Designing a minibinder for a Paenibacillus nucleotidyltransferase domain-containing protein

How can a small protein satisfy an exposed strand backbone, cover hydrophobic side chains and accommodate both positive and negative charges nearby? That is the problem at this site on a nucleotidyltransferase domain-containing protein from Paenibacillus.

Target sequence, possibly a single domain: MQNIFEVAHTLVNHVRANFPEDIALIAYYGSYAQGTAAKRSDLDFFFIPATSDGYRASLQFVLEDISFDFWPISWERAERMAAFEEPQTTIIANCEILYVRSDEDCARFLKLRETTLQMSR

Starting binder, 71 residues: RRIEVVDDEARTAIELDGELDGRPIRIRLDFRDPAYRELRDEHGRSPAAVAERFADIWGFPDDVEIVVRSR

Computed backbone of the complex, before any changes:
Amino acid sequence: MQNIFEVAHTLVNHVRANFPEDIALIAYYGSYAQGTAAKRSDLDFFFIPATSDGYRASLQFVLEDISFDFWPISWERAERMAAFEEPQTTIIANCEILYVRSDEDCARFLKLRETTLQMSR
Amino acid sequence: RRIEVVDDEARTAIELDGELDGRPIRIRLDFRDPAYRELRDEHGRSPAAVAERFADIWGFPDDVEIVVRSR
């Protein structure tokens, strides 16, 4: 629904304003990223902190009766997920990127996704 | 910033009623999350103090009234 992505963009803008330089990447995953969402489906995000302060951006909230979860995945954890060394590898493979801090961060993440897709067969 | 506590019993979380870009939101700060546990431990487990610090970190406007519920 259009309103939920307006909320997503508002959240991204708020995070960028209050955590400048602290967040390398923001993405959403799950039913919205896979195109299977219902009208009232939750919208789940992850972000990759670039600094220790970035972890403070973690947030769970409800807006208009829809649940939103915004939680950190470190670069090191994302690497383990991409290598199938931790559960939930599909988050890396199937997410939709909303924001990257730099071209370098973008390239780093896309390399992890490429690894995940090659390994998933 | 005005903070009203309606339930101050110690629990595993607190909930905050606030705003995001003028839209009402309900936020859950779960103390099993290390980030929120650290925030609680810094402020003597006072729900009001935790909410004030969280609002500062997240940049909530000074004119927003925040209602705190312990869970």

All structures and binding effects here come from computational prediction, with nothing measured.

At the start, the binder's third strand pairs with the backbone of target Q60 and V62, while its second helix sets W58 among target L11, H14, V15, F19, A57 and L59. Each variant is made from, and compared with, the best design so far, called the incumbent. Edited positions always belong to the binder, and edits carry forward only when a variant becomes the incumbent.

1. Q: What follows from Y to W at position 36 and G to P at position 59? In the first helix, Y36 hydrogen-bonds to the backbone of target S58; loop residue G59 grazes target H14 and N18. A: Computed binding goes down sharply, and no reliable complex emerges. Losing the tyrosine hydroxyl or stiffening the loop could be responsible.

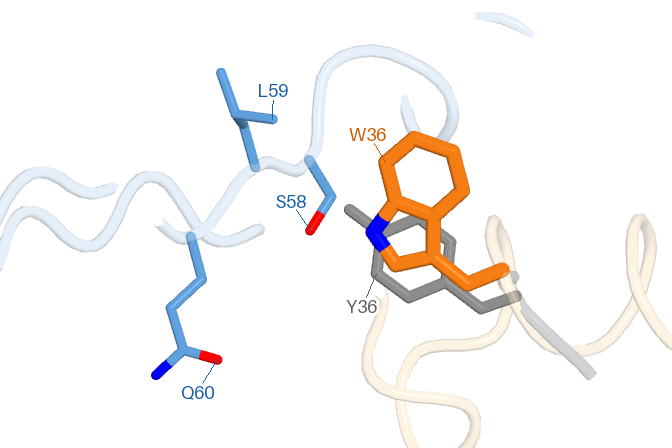
Y to W at position 36 near target S58, L59 and Q60, with the old side chain gray, the new one orange and target residues blue. Throughout, dashed lines are the polar contacts of just the one model drawn; the discussion ignores those that don't recur across predictions.

2. Q: What about R to W at position 26, D to T at position 33, A to N at position 35 and W to V at position 58? R26 pairs with target V62, D33 hydrogen-bonds to target S58, A35 brushes target Y55, and W58 fills the hydrophobic patch. A: The set is predicted to be very damaging, leaving the binder's placement uncertain. Valine probably cannot fill the space of an indole ring, although the other edits may contribute.

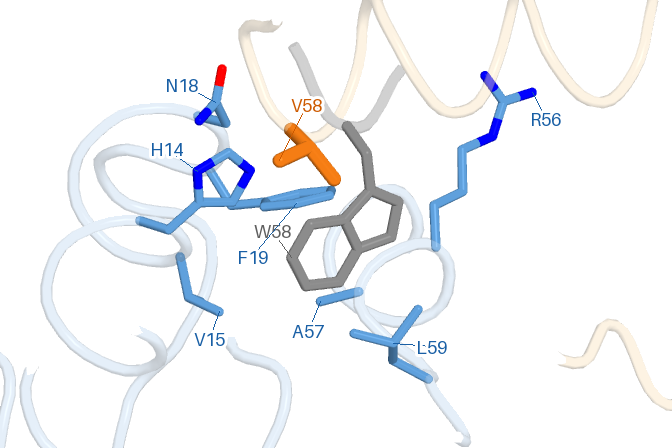
W to V at position 58, overlaid on the incumbent's pose near target H14, F19, A57 and L59.

3. Q: How does the binder fare with D to N at position 21, P to R at position 24, R to N at position 28 and Y to E at position 36? The old residues respectively touch target T10, skim target V62 and L63, pair with target Q60 and hydrogen-bond to target S58. A: Computed binding goes far down, with no dependable arrangement. One possible cause is that glutamate replaces neither the reach nor the ring of Y36.

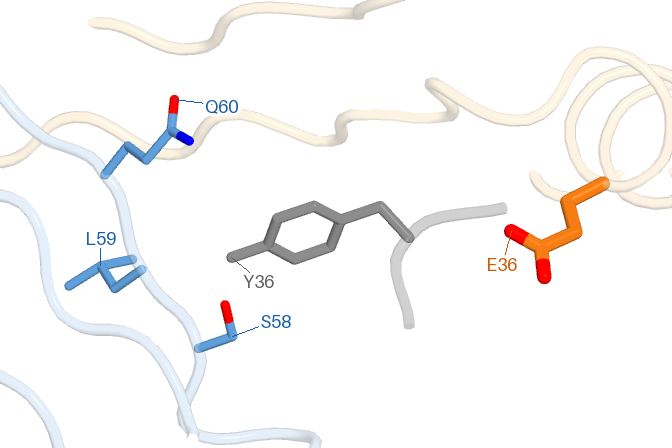
Y to E at position 36, overlaid on the incumbent's pose beside target S58, L59 and Q60.

4. Q: What comes of R to H at position 28 and I to R at position 57? R28 pairs with target Q60, and I57, in the second helix, rests against target F19 and R56. A: Together they are predicted to be severely damaging. The complex is too uncertain for its contacts to explain why.

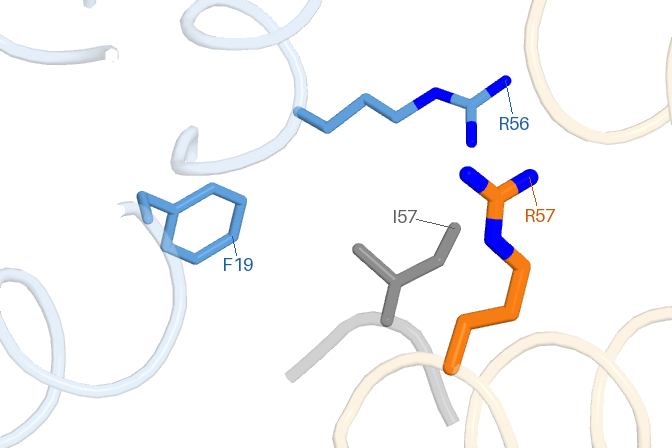
I to R at position 57, overlaid on the incumbent's pose near target F19 and R56.

5. Q: What happens with L to R at position 20 and P to Q at position 24? L20, on the second strand, lies against target T10 and H14; P24 only skims target V62 and L63. A: Computed binding goes down steeply, and no clear binding mode remains. Putting a charge where leucine covers the target helix may be costly.

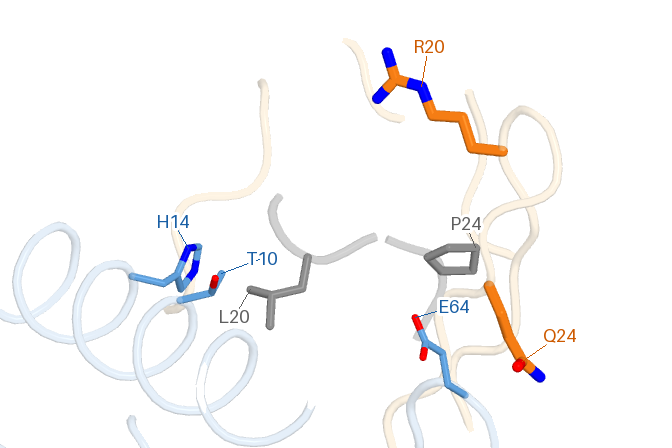
L to R at position 20 and P to Q at position 24, overlaid on the incumbent's pose near target T10, H14 and E64.

6. Q: What results from I to V at position 27, R to H at position 28, D to N at position 33 and I to R at position 57? I27 touches target L59, R28 pairs with target Q60, D33 bonds to target S58, and I57 meets target F19 and R56. A: This variant is predicted to be advantageous and becomes the incumbent. R57 keeps those neighbors, adds salt bridges to target D22 and D53, and hydrogen-bonds to the backbone of target N18. V27 and H28 keep their partners, while N33 only grazes target S58. Arginine plausibly suits this acidic rim, but the same edits at positions 28 and 57 fare badly in variant 4, so the gain appears to depend on V27, N33 or both.

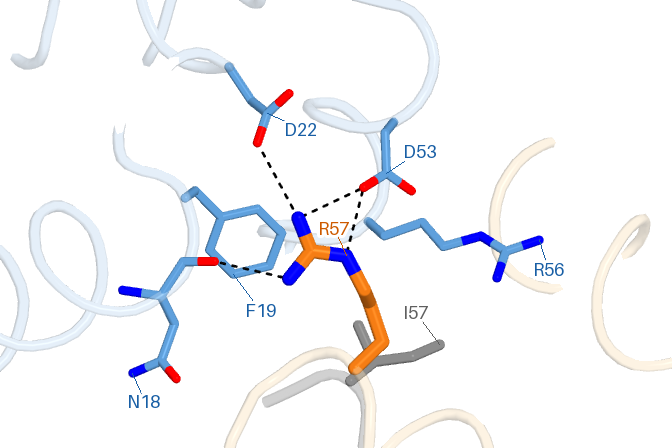
I to R at position 57 among target N18, F19, D22, D53 and R56.

7. Q: What about L to Y at position 39 with R to I at position 57? L39 lightly touches target R56, and R57 bridges target D22 and D53. A: Computed binding goes down heavily, without a trustworthy complex. Isoleucine cannot form salt bridges, a likely cost, though the bulkier tyrosine may also interfere.

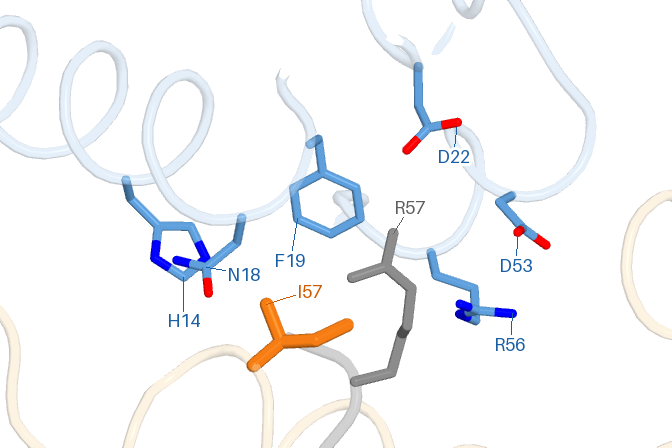
R to I at position 57 near target N18, F19, D22, D53 and R56.

8. Q: How do R to L at position 26 and F to M at position 54 fare? R26 pairs with target V62 through its backbone, and F54, in the second helix, leans on target L59. A: The pair is predicted to be highly damaging, and the binder has no settled placement. Leucine can still offer backbone bonds, so suspicion falls on the lost aromatic ring, although neither edit is tested alone.

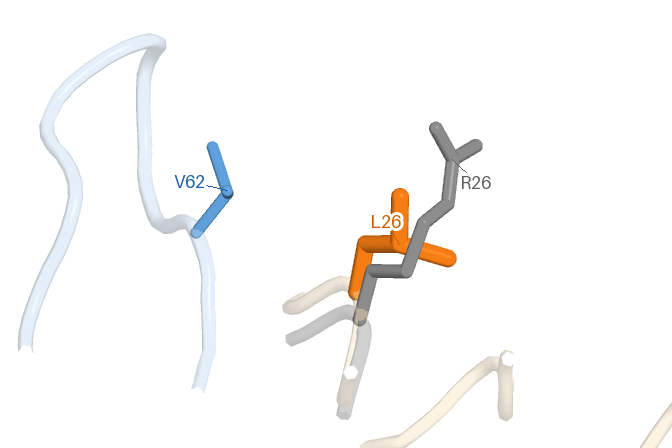
R to L at position 26 opposite target V62.

9. Q: What follows from E to R at position 4, in the first strand, and S to D at position 46, in a loop? Neither old residue consistently touches the target. A: Computed binding goes up, making this the incumbent. The new residues also lack steady target contacts. Elsewhere, binder N33 gains a hydrogen bond to the backbone of target S58 as binder Y36 loses its own, and binder P34 meets target Y55. The effect may be indirect; the contacts do not establish a cause.

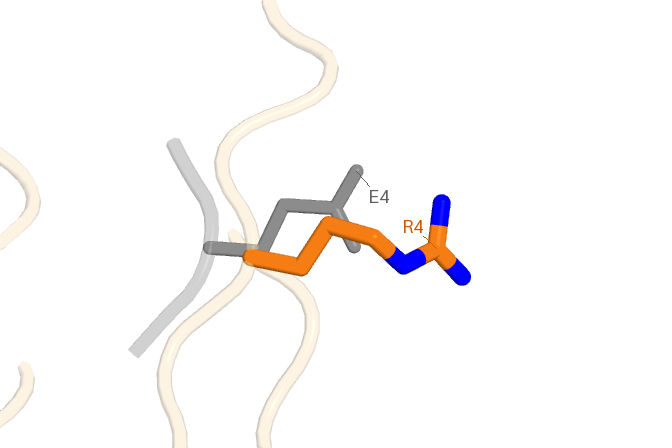
E to R at position 4, with no target residue near enough to draw.

10. Q: What happens with P to V at position 24 and I to V at position 25? On the third strand, P24 skims target V62 and L63, while I25 nestles against target F61 and L63. A: The variant is predicted to be strongly damaging. V24 grazes target L63 and V25 keeps the same partners, but binder W58 loses its bond to the backbone of target A57. The shorter side chain at position 25 may fit less snugly, though such modest changes hardly explain so large a drop.

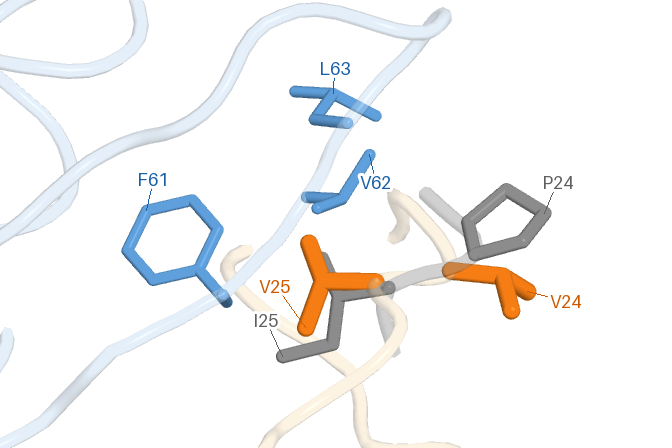
P to V at position 24 and I to V at position 25 beside target F61, V62 and L63.

11. Q: What comes of L to K at position 20, N to E at position 33, E to D at position 38 and F to E at position 54? L20 now touches target T10 and F61, N33 bonds to target S58, E38 forms a salt bridge with target R56, and F54 covers target L59. A: Computed binding goes far down, and no convincing complex forms. Charges at formerly hydrophobic contacts probably pay heavily for shedding water.

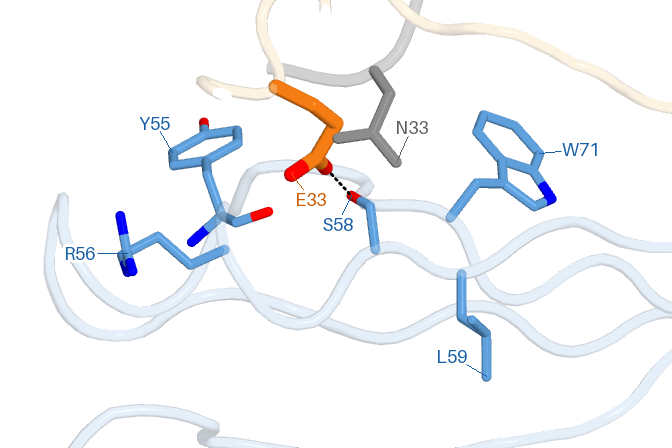
N to E at position 33 near target Y55, R56, S58, L59 and W71.

12. Q: What about H to T at position 28 and R to E at position 57? H28 pairs with target Q60, and in this incumbent R57 lies against the similarly charged target R56. A: Computed binding goes down. T28 preserves the pairing and E57 forms a salt bridge with target R56, but binder N33 and W58 lose hydrogen bonds to the target. The new charge pair apparently fails to offset those losses.

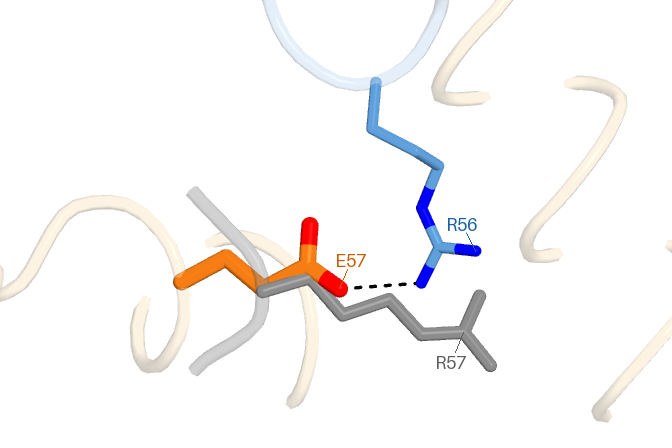
R to E at position 57 beside target R56.

13. Q: What results from R to A at position 26 and R to L at position 57? R26 pairs with target V62, and R57 rests against target R56. A: These edits are predicted to be very damaging. A26 keeps the backbone pairing, while L57 makes only glancing contact with target F19 and R56. Leucine may engage this rim poorly, and alanine may favor the strand less.

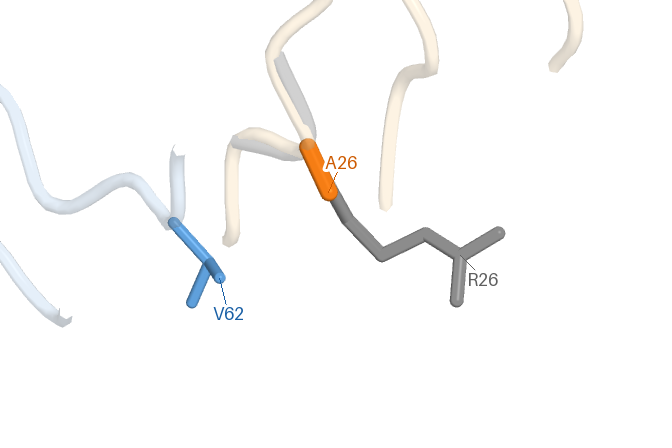
R to A at position 26 opposite target V62.

14. Q: How does the binder fare with L to V at position 20, I to M at position 25, V to I at position 27 and A to L at position 35? L20 touches target T10 and F61, I25 target F61 and L63, V27 target L59, and A35 target R56. A: Computed binding goes down sharply. I27 and L35 keep their partners, but V20 scarcely reaches target T10 and M25 loses target L63. Shape, and not just hydrophobic character, seems to matter here.

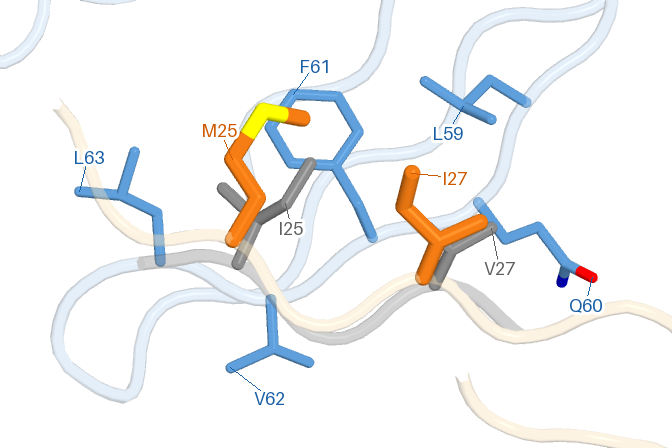
I to M at position 25 and V to I at position 27 along target L59 through L63.

15. Q: What follows from R to Y at position 23 and R to L at position 26? R23 touches target L63 and now forms a salt bridge with target E64; R26 pairs with target V62. A: The combination is predicted to be advantageous and becomes the incumbent. Y23 lies against target V7 and L63, and L26 retains the pairing. Binder L20 trades target F61 for L11, and binder R57 regains target N18 and F19. The ring plausibly extends the hydrophobic interface, though the credit cannot be divided. L26 also appears in variant 8, which strengthens the suspicion against M54 there.

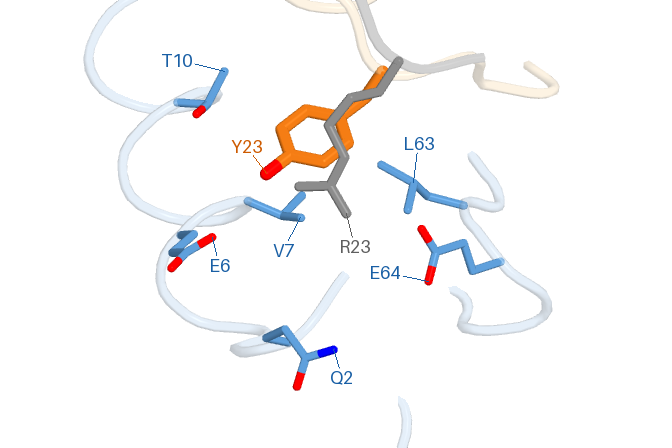
R to Y at position 23 near target E6, V7, T10, L63 and E64.

16. Q: What happens with Y to F at position 23, I to L at position 25, L to I at position 26 and A to L at position 35? Y23 touches target V7 and L63, I25 target F61 and L63, L26 target V62, and A35 target R56. A: Computed binding goes down steeply. Those contacts survive, and F23 adds target T10. However, binder L20 loses target L11, binder R32 its hydrogen bond to target Q60, and binder R57 its salt bridge to target D22. Small shape changes may shift the wider fit.

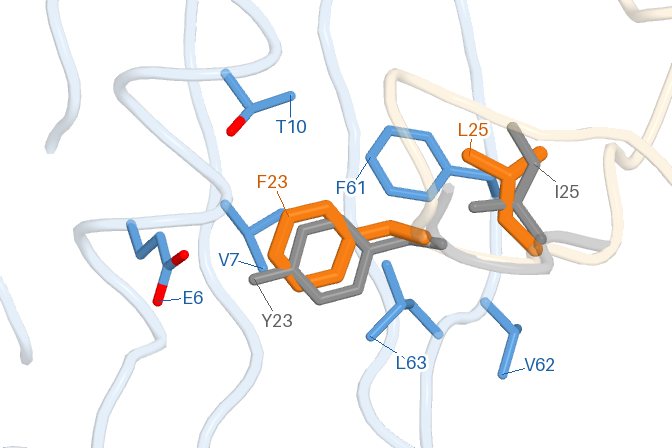
Y to F at position 23 and I to L at position 25 near target V7, T10, F61 and L63.

17. Q: What comes of L to Q at position 20, D to T at position 21, P to W at position 34 and F to S at position 54? L20 covers target T10, L11 and H14, D21 meets target T10, P34 target Y55, and F54 target L59. A: The set is predicted to be severely damaging, with no reliable placement. Polar replacements for L20 and F54 likely strip away hydrophobic packing, and tryptophan may crowd its neighbors.

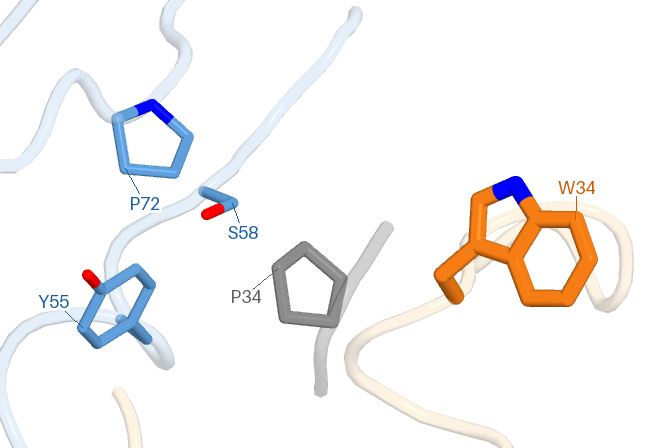
P to W at position 34, overlaid on the incumbent's pose near target Y55, S58 and P72.

18. Q: What about L to R at position 26, H to R at position 28, N to D at position 33 and R to I at position 57? L26 and H28 pair with the target strand, N33 bonds to target S58, and R57 engages target N18, F19, D22, D53 and R56. A: Computed binding goes far down. Strand pairing persists, but D33 bonds to target Q60 instead and I57 retains only target F19. Losing the arginine's polar network probably contributes.

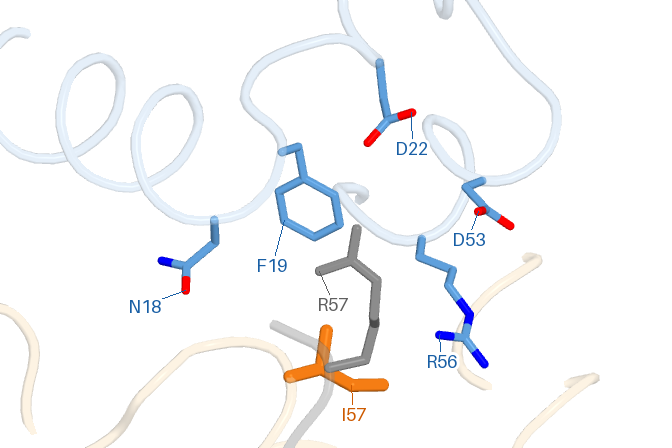
R to I at position 57 among target N18, F19, D22, D53 and R56.

The best design overall is variant 15, which also carries the edits of variants 6 and 9. Its computed binding is far above that of the starting binder.

Final sequence: RRIRVVDDEARTAIELDGELDGYPILVHLDFRNPAYRELRDEHGRDPAAVAERFADRWGFPDDVEIVVRSR

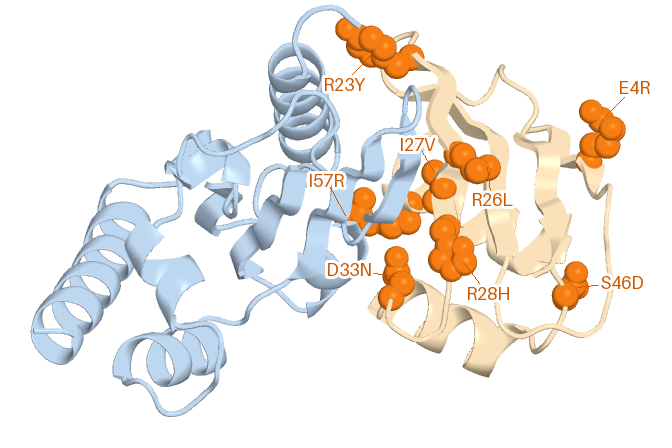
The final complex, with the target pale blue, the binder pale orange and side chains that differ from the start as orange spheres.

The predictions favor a binder strand that pairs with target V62 and Q60 through positions 26 and 28, where several side chains preserve the backbone bonds. Around it they favor closely fitted hydrophobic groups: L20 on target T10, L11 and H14, Y23 on target V7 and L63, I25 on target F61 and L63, V27 and F54 on target L59, and the large ring of W58 among target L11, H14, F19, A57 and L59. At the rim, they favor binder N33 beside target S58, binder E38 opposite target R56 and, in this setting, an arginine at position 57 reaching target D22 and D53.

Because every variant combines edits, advice on single positions remains an inference. The predictions argue against polar or charged residues at binder positions 20 and 54, smaller side chains at 54 and 58, even similar substitutes for I25, and replacing R57 once its network is established.